# Reading a nanobody interface on an HTH psq-type protein

The target, an HTH psq-type domain-containing protein from Portunus trituberculatus (possibly one domain of it): MAPKRPTPSTPSAAKKRKVLSLAQKMEVIESVEGGVGWTEAAKKFGLHEASVRTIYKARDKIRQSVH

The starting nanobody: QVQLVESGGGLVQAGDSLRLSCAASGRTASYYINGWFRQALGKEREFVAVITSSVGFTYYTDSVKGRFTISRDNAKNTVYLQMNSLKPEDTAVYYCARKEPRGPYNPNDLDEWDYWGQGTQVTVSS

Co-folded model of the target and the binder:
């Protein structure tokens, strides 16, 4: 039986996995292109910095999907 | 390649509003970033505002937040700067600029910007 290790309730602060729409991912991309740094974009969108970098790395694919 | 032409500058009194226009012509990429800069006499050119081409994300230097609004009309290939509640400290030559997106950058790094207009003078008297 799982201990309530990282589990309940609020372990989820560490697990704030936002499910972003393509449009929301485009907002992340365009904020970076507007001169917002990684840390500030992460703060603005409620994401980890790594997620912002991953979204930005995929920007060409995301743009194609929105079109 | 791309030519940028500013207009709408002039002499106004403190508290007045002005709207600057930046018309672009020539070849354009699908995803340009547009910005406004200003340079007061004896000072370095500084970033004012930016707008992106798709979503239209905007970002402003602190001293103009709440007073200036950047916008665009893609059909006219024109970018605007609405300047409200003007102060004498806003007196400067205003330049529009355009760049390709190349990843994170500092907007105040003038070398990041690929195309520049000739500038339009804004003078705000007390």
């Amino acid at each position: 039986m799982a201990p309530k290790r990282p589990t309940p309730s609020t372990p989820s602060a560490a697990k704030k996995r936002k499910v972003l729409s393509l449009a929301q991912k485009m907002e992340v991309i365009e904020s970076v292109e507007g001169g917002v740094g990684w840390t500030e974009a992460a703060k603005k969108f409620g994401l980890h910095e790594a997620s912002v970098r991953t979204i930005y790395k995929a920007r060409d694919k995301i743009r194609q999907s929105v079109h | 390649q791309v030519q940028l032409v500013e207009s709408g500058g002039g002499l106004v009194q403190a508290g007045d509003s002005l709207r600057l226009s930046c018309a672009a012509s020539g070849r354009t990429a699908s995803y340009y970033i547009n910005g406004w800069f200003r340079q007061a006499l004896g000072k370095e050119r500084e970033f004012v505002a930016v707008i992106t081409s798709s979503v239209g994300f905007t970002y402003y230097t602190d001293s103009v937040k709440g007073r200036f609004t950047i916008s665009r009309d893609n059909a006219k290939n024109t970018v605007y700067l609405q300047m409200n509640s003007l102060k004498p400290e806003d007196t400067a030559v205003y330049y529009c600029a355009r760049k390709e997106p190349r990843g994170p950058y500092n907007p105040n790094d003038l070398d990041e910007w690929d195309y520049w207009g000739q500038g339009t003078q804004v003078t705000v008297s007390s």

The site centers on the target's helical stretch from Met26 to Gly34 and the loop at Gly35 and Val36, with Trp38, Tyr56 and Arg63 also in reach. Residues are numbered sequentially along each chain, without an antibody scheme. All structures and outcomes here are computed, and none has been checked by experiment. Each round alters the current lead, initially the starting nanobody, and is compared with it.

## CDR3 and the flanks of CDR2

Q: What does G103K do in the binder's CDR3?

A: The design ranks lower. Gly103 hydrogen-bonds through its backbone to target Tyr56, whereas the lysine variant has no reliable docking arrangement. The loop may need glycine's small size or flexibility.

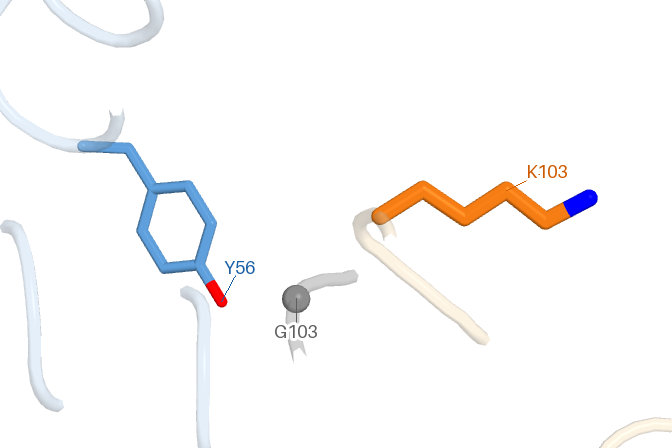
G103K near target Tyr56, with the old side chain gray, the new one orange and target residues blue, as in all close-ups. These views use one predicted model apiece and draw its polar contacts as dashes; the text goes by what most predictions agree on, which may be fewer bonds.

Q: How does S53M/Y59H in CDR2 fare?

A: The pair is predicted to be harmless but no help, so the lead stays. Binder Ser53 only grazes target Glu30, and methionine finds no lasting partner. His59 rests on target Val36, where tyrosine merely brushed Gly34, and binder Pro104 gains target Tyr56. Possibly offsetting this, the binder loses Thr52's contact with Glu33, Val55's with Met26 and Ser54's backbone hydrogen bond to Glu30.

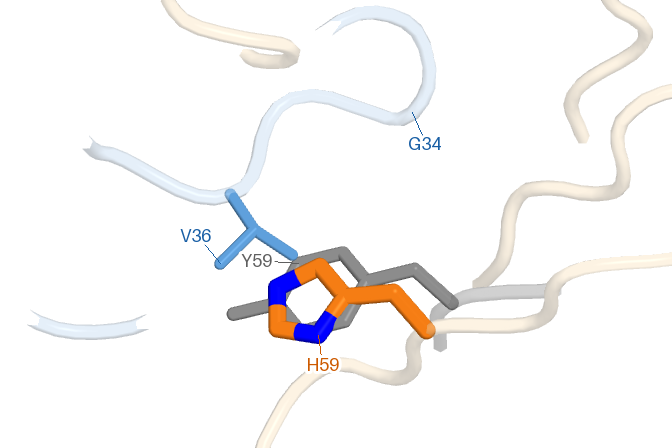
Y59H beside target Gly34 and Val36.

Q: What follows from Y59N/P107K, spanning CDR2 and CDR3?

A: The modelled interface improves, and this becomes the current lead. Binder Asn59 makes no consistent contact, and Lys107 lies against target Gly35 just as proline did. The contacts do not explain the gain, and neither change can be credited alone.

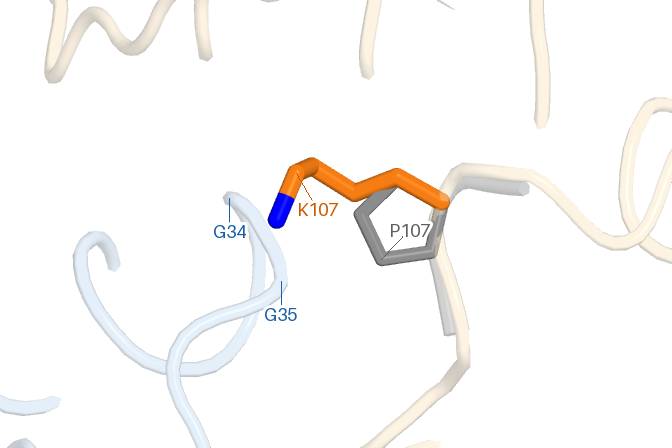
P107K with target Gly34 and Gly35.

## Around target Glu30 and Arg63

Q: Where does T52I/G56T/R102K rank?

A: It comes out behind in the prediction. In the lead, binder Thr52 and the backbone of Gly56 both hydrogen-bond to target Glu30, while binder Arg102 only skims target Tyr56. The variant cannot be placed with confidence. Isoleucine lacks threonine's hydroxyl, a plausible cause, though the three changes are not separated.

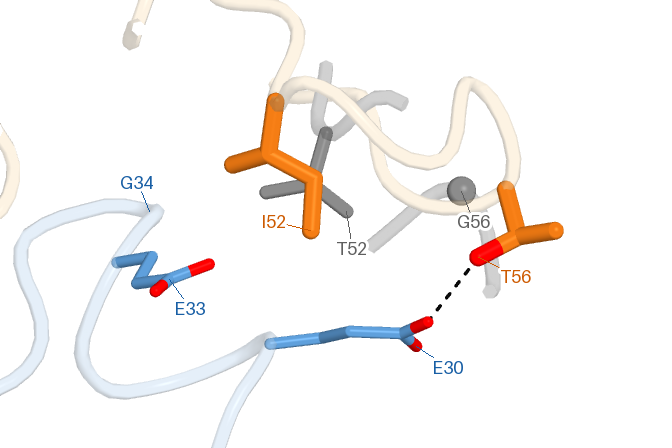
T52I and G56T near target Glu30, Glu33 and Gly34.

Q: What is the effect of Y31Q/V55H/R102V, one change in each CDR?

A: The modelled interface deteriorates sharply. Binder Tyr31 normally leans on target Arg63, and Val55 covers Met26 and Glu30 while its backbone bonds to Glu30. No dependable pose remains. Polar replacements may suit these packing roles poorly, but the loss of Arg102 could also contribute.

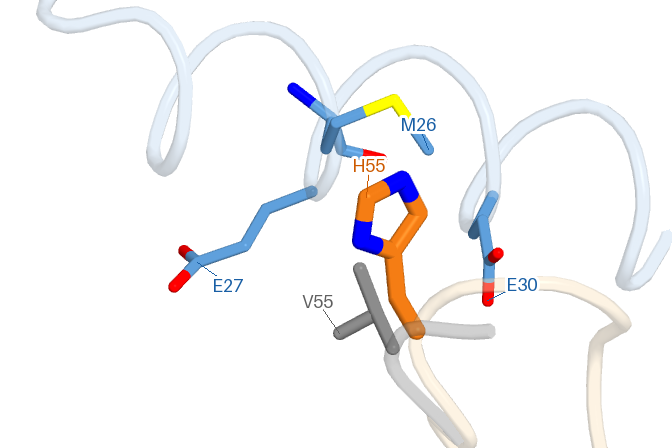
V55H overlaid on the lead's pose, with target Met26, Glu27 and Glu30.

Q: How does the binder respond to Y31L/T52R/P101S?

A: It ranks far lower. The changes replace the residues touching target Arg63, Glu30 and Glu33, and the docking becomes uncertain. Arginine might seem a natural partner for Glu30, but it could be too long for the space that threonine occupies.

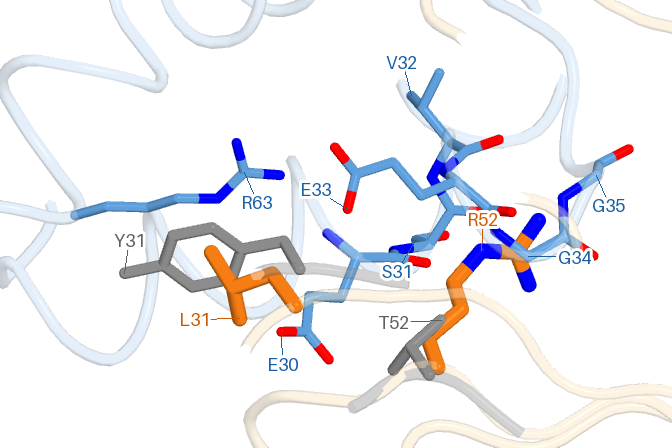
T52R and Y31L overlaid on the lead's pose, near target Glu30, Glu33 and Arg63.

Q: And Y31F/T52L/G103P?

A: This set is predicted to diminish binding greatly, and it yields no trustworthy pose. Leucine cannot reproduce Thr52's hydrogen bond to target Glu30, and proline restricts the backbone that bonds to target Tyr56. Every replacement of binder Thr52 has ranked lower, though always alongside other changes.

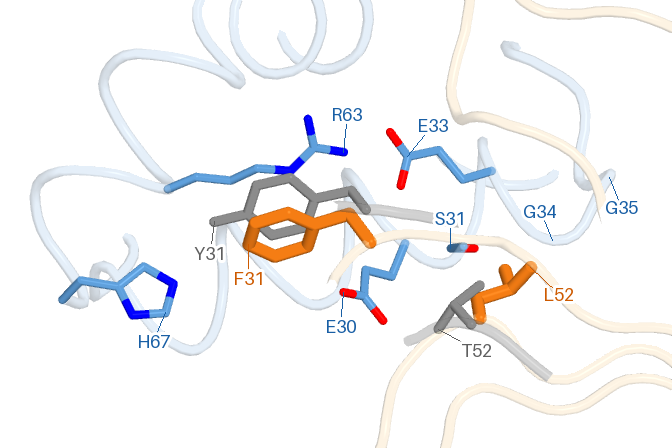
T52L and Y31F overlaid on the lead's pose, near target Glu30, Glu33 and Arg63.

## CDR3 against the target's helices and loop

Q: What does G103Y do on its own?

A: It is predicted to be harmful. In place of the glycine's backbone bond to target Tyr56, there is no clear binding arrangement. Since lysine and tyrosine both set the design back, lack of room or backbone freedom seems a likelier cause than charge.

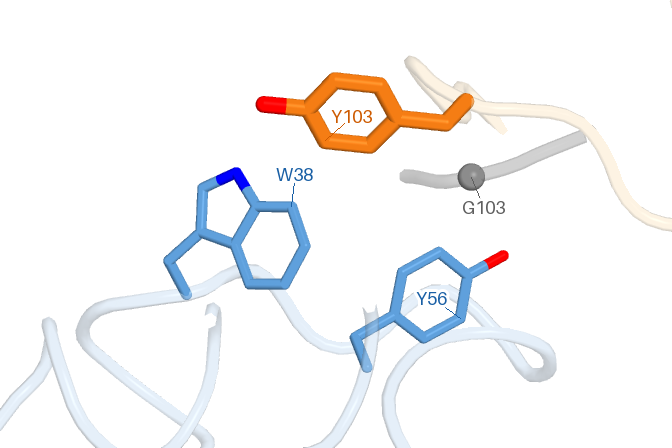
G103Y with target Trp38 and Tyr56.

Q: How does Y105R compare with the current lead?

A: It comes out far behind in the prediction. Binder Tyr105 lies across target Glu33, Gly34 and Gly35 and hydrogen-bonds to the Glu33 backbone; with arginine, the placement is unresolved. Glycines leave backbone exposed, which a flat ring probably covers better than a flexible, charged chain.

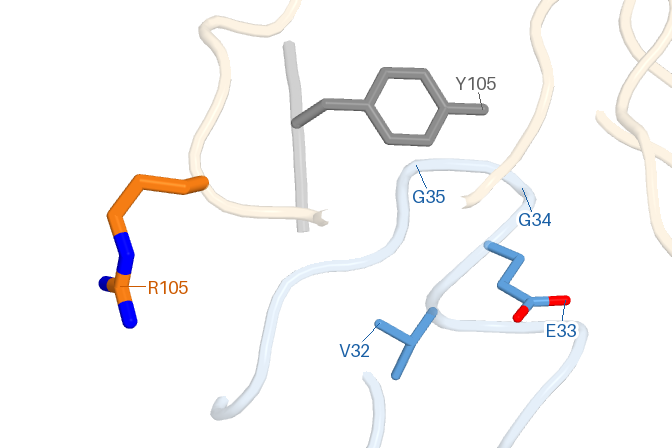
Y105R overlaid on the lead's pose, with target Val32 through Gly35.

## The tip of CDR2

Q: What comes of V55I?

A: It is predicted to boost binding and joins the current lead. Binder residue 55 keeps its packing and backbone hydrogen bond with target Glu30, while trading Met26 for Glu27. Isoleucine retains valine's branched, nonpolar shape, and its extra carbon may fit the helix surface more closely.

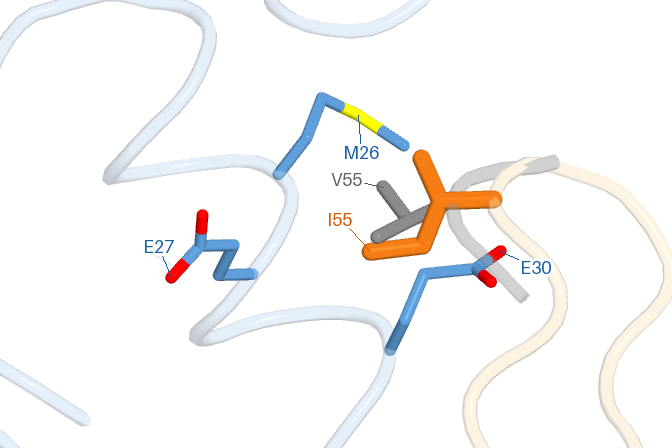
V55I beside target Met26, Glu27 and Glu30.

Q: What about S53D nearby?

A: The design ranks lower. Serine's faint contact with target Glu30 gives way to an aspartate with no stable partner, and binder Gly56 loses its backbone bond to Glu30. A negative charge near that glutamate may unsettle the loop.

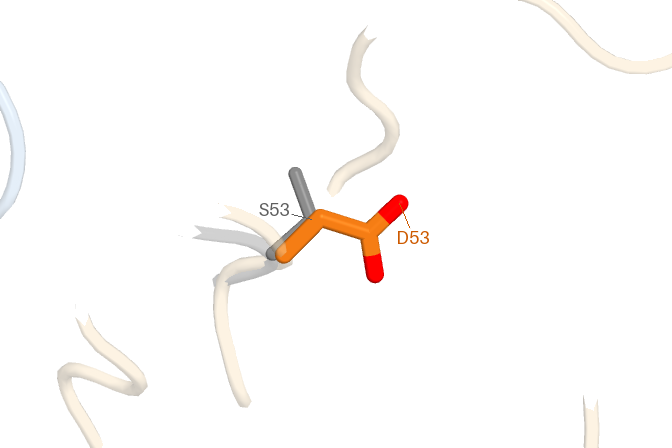
S53D, with no target residue close enough to be drawn.

## The binder's aromatic positions and their neighbors

Q: What happens with Y31F/N59F/Y105F?

A: The modelled interface deteriorates. Binder Phe31 still meets target Arg63, and Phe59 settles on Gly34 and Val36, while binder Val50 loses Gly34. Phe105 keeps Gly34 and Gly35 but gives up both the packing and the hydrogen bond with target Glu33.

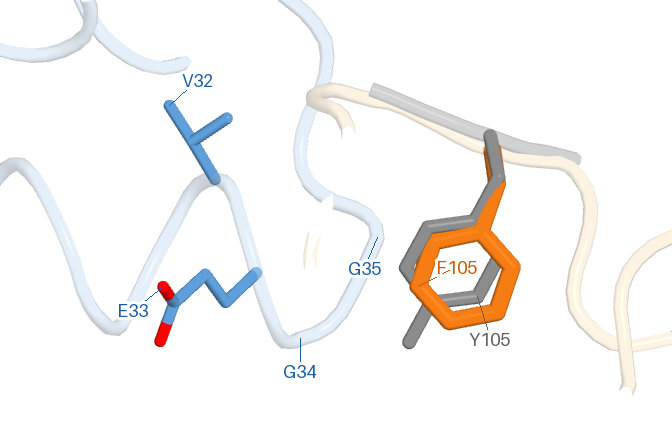
Y105F with target Val32, Glu33, Gly34 and Gly35.

Q: How does Y31F/Y105F fare, with Asn59 left in place?

A: It comes out behind the current lead in the prediction. Again binder Phe31 holds target Arg63, and Phe105 covers Gly34 and Gly35 but lets go of Glu33. N59F is therefore not needed for a setback. The lost Glu33 contacts may matter, but the two tyrosine replacements remain entangled.

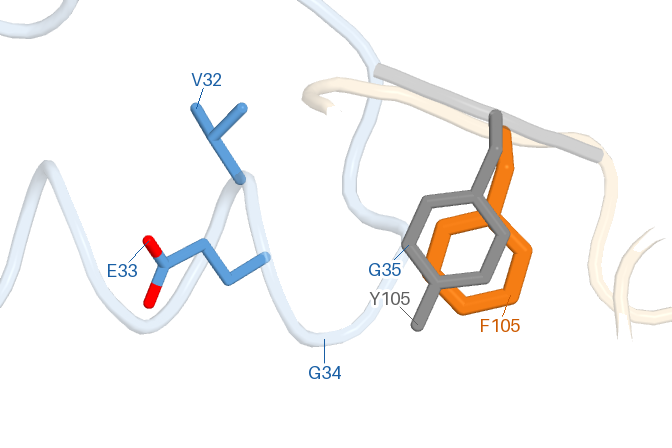
Y105F alongside target Val32 through Gly35.

Q: What is the outcome of G56A/F57I/R102W?

A: The modelled interface deteriorates severely, leaving no credible pose. Binder Gly56 supplies a backbone bond to target Glu30, and Phe57 spans Glu30, Ser31, Gly34 and Val36. Isoleucine probably cannot cover as much, although alanine in the turn or the bulky tryptophan could also be responsible.

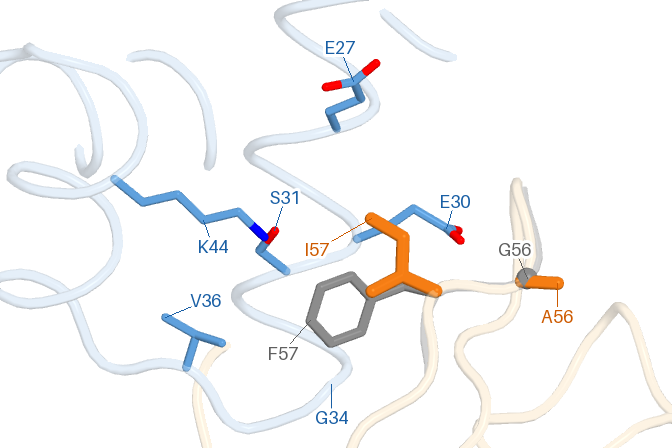
F57I and G56A overlaid on the lead's pose, near target Glu30, Ser31, Gly34 and Val36.

Q: Where does N59F/P101E/Y105F rank?

A: It ranks far higher and becomes the current lead. Binder Phe59, replacing an asparagine that hardly reached Gly34, lies on target Val36, Glu40 and Lys44. Phe105 lacks tyrosine's hydrogen bond but this time packs on Glu33 as well as both glycines. Glu101 touches target Glu33 as proline did, despite bringing like charges together.

Elsewhere, binder Phe57 gains Lys44, Ser54 hydrogen-bonds to Glu30, and Ile33 shifts from target Glu33 to Gly34. Binder Tyr31 leaves Arg63, and Thr52 leaves Glu33. The interface seems to resettle toward Glu40 and Lys44. Because N59F and Y105F ranked lower together with Y31F, their value appears to depend on context, and no single change earns the credit.

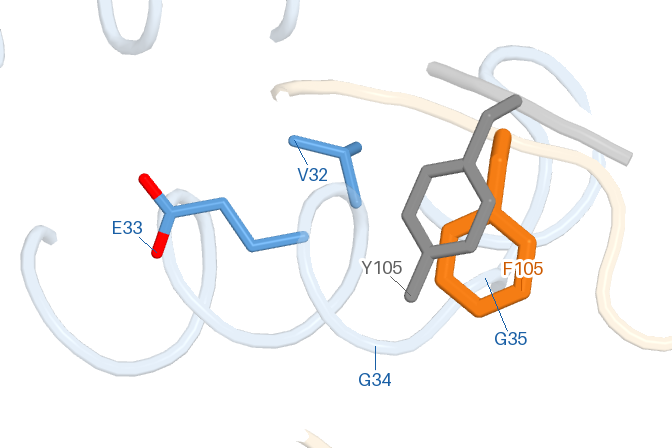
Y105F next to target Val32, Glu33, Gly34 and Gly35.

## CDR3 and CDR1 near target Gly34

Q: What does G103L/F105L do?

A: It is predicted to be very harmful. Binder Gly103 now only brushes target Val32, Glu33 and Tyr56, while Phe105 covers Glu33 through Gly35. With both leucines, no convincing pose emerges. Crowding at 103 and loss of the flat ring at 105 would each fit earlier rounds.

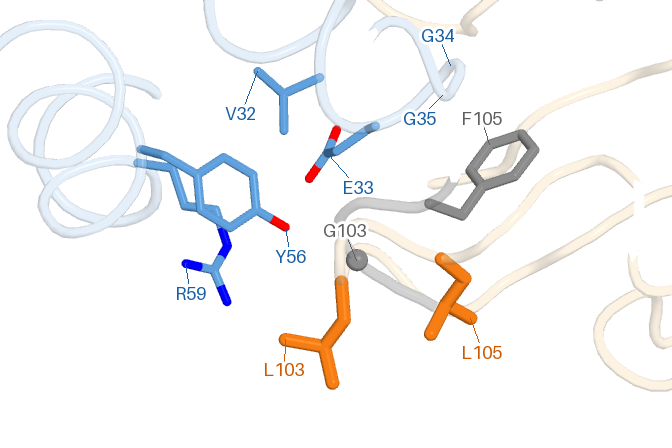
F105L and G103L with target Val32 through Gly35 and Tyr56.

Q: How does I33A in the binder's CDR1 turn out?

A: It ranks far lower and is not kept. Ile33 presses on target Gly34, whereas alanine scarcely reaches Gly34 or Glu33. Binder Ser54 also loses its hydrogen bond to Glu30, suggesting that isoleucine's bulk both fills a gap and helps position CDR2.

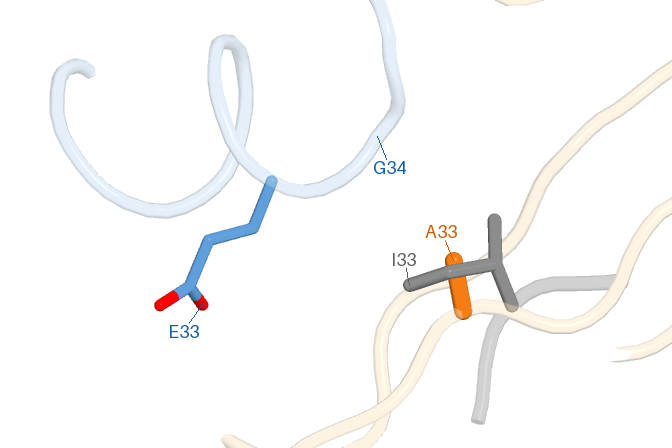
I33A near target Glu33 and Gly34.

## What the target asks of a binder

The best design carries V55I/Y59F/P101E/Y105F/P107K and ranks far above the start, with a moderately confident predicted interface: QVQLVESGGGLVQAGDSLRLSCAASGRTASYYINGWFRQALGKEREFVAVITSSIGFTFYTDSVKGRFTISRDNAKNTVYLQMNSLKPEDTAVYYCARKEERGPFNKNDLDEWDYWGQGTQVTVSS

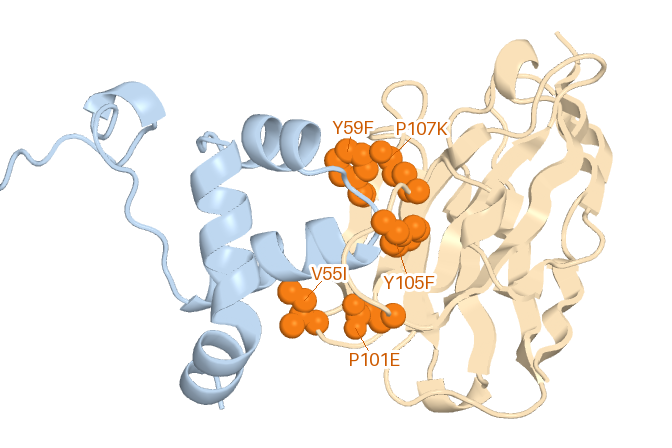
The whole final complex, with the target pale blue, the binder pale orange and side chains that differ from the start as orange spheres.

At target Glu30, the predictions favor small hydrogen-bonding side chains, binder Thr52 and Ser54, backed by the backbone of Ile55. That isoleucine's nonpolar side chain covers Met26, Glu27 and Glu30 in the final model.

Over the target's Gly34, Gly35 and Val36, they favor broad nonpolar cover. Binder Ile33 and Val50 meet Gly34, an aromatic ring at 105 lies across both glycines, and Phe57 and Phe59 reach from Val36 to Lys44. Binder Pro104 rests on target Val32, Trp38 and Tyr56. Lys107 now forms a backbone hydrogen bond with Gly35 and a salt bridge with Glu40. Glu101 belongs to the best combination, but its closeness to target Glu33 is no reason to seek like-charge pairs.

The predictions argue against enlarging binder Gly103, shrinking Ile33, putting aspartate at 53 or giving up the ring at 105. Replacing Thr52, Gly56 or Phe57 also looks risky, though that evidence comes only from combined changes.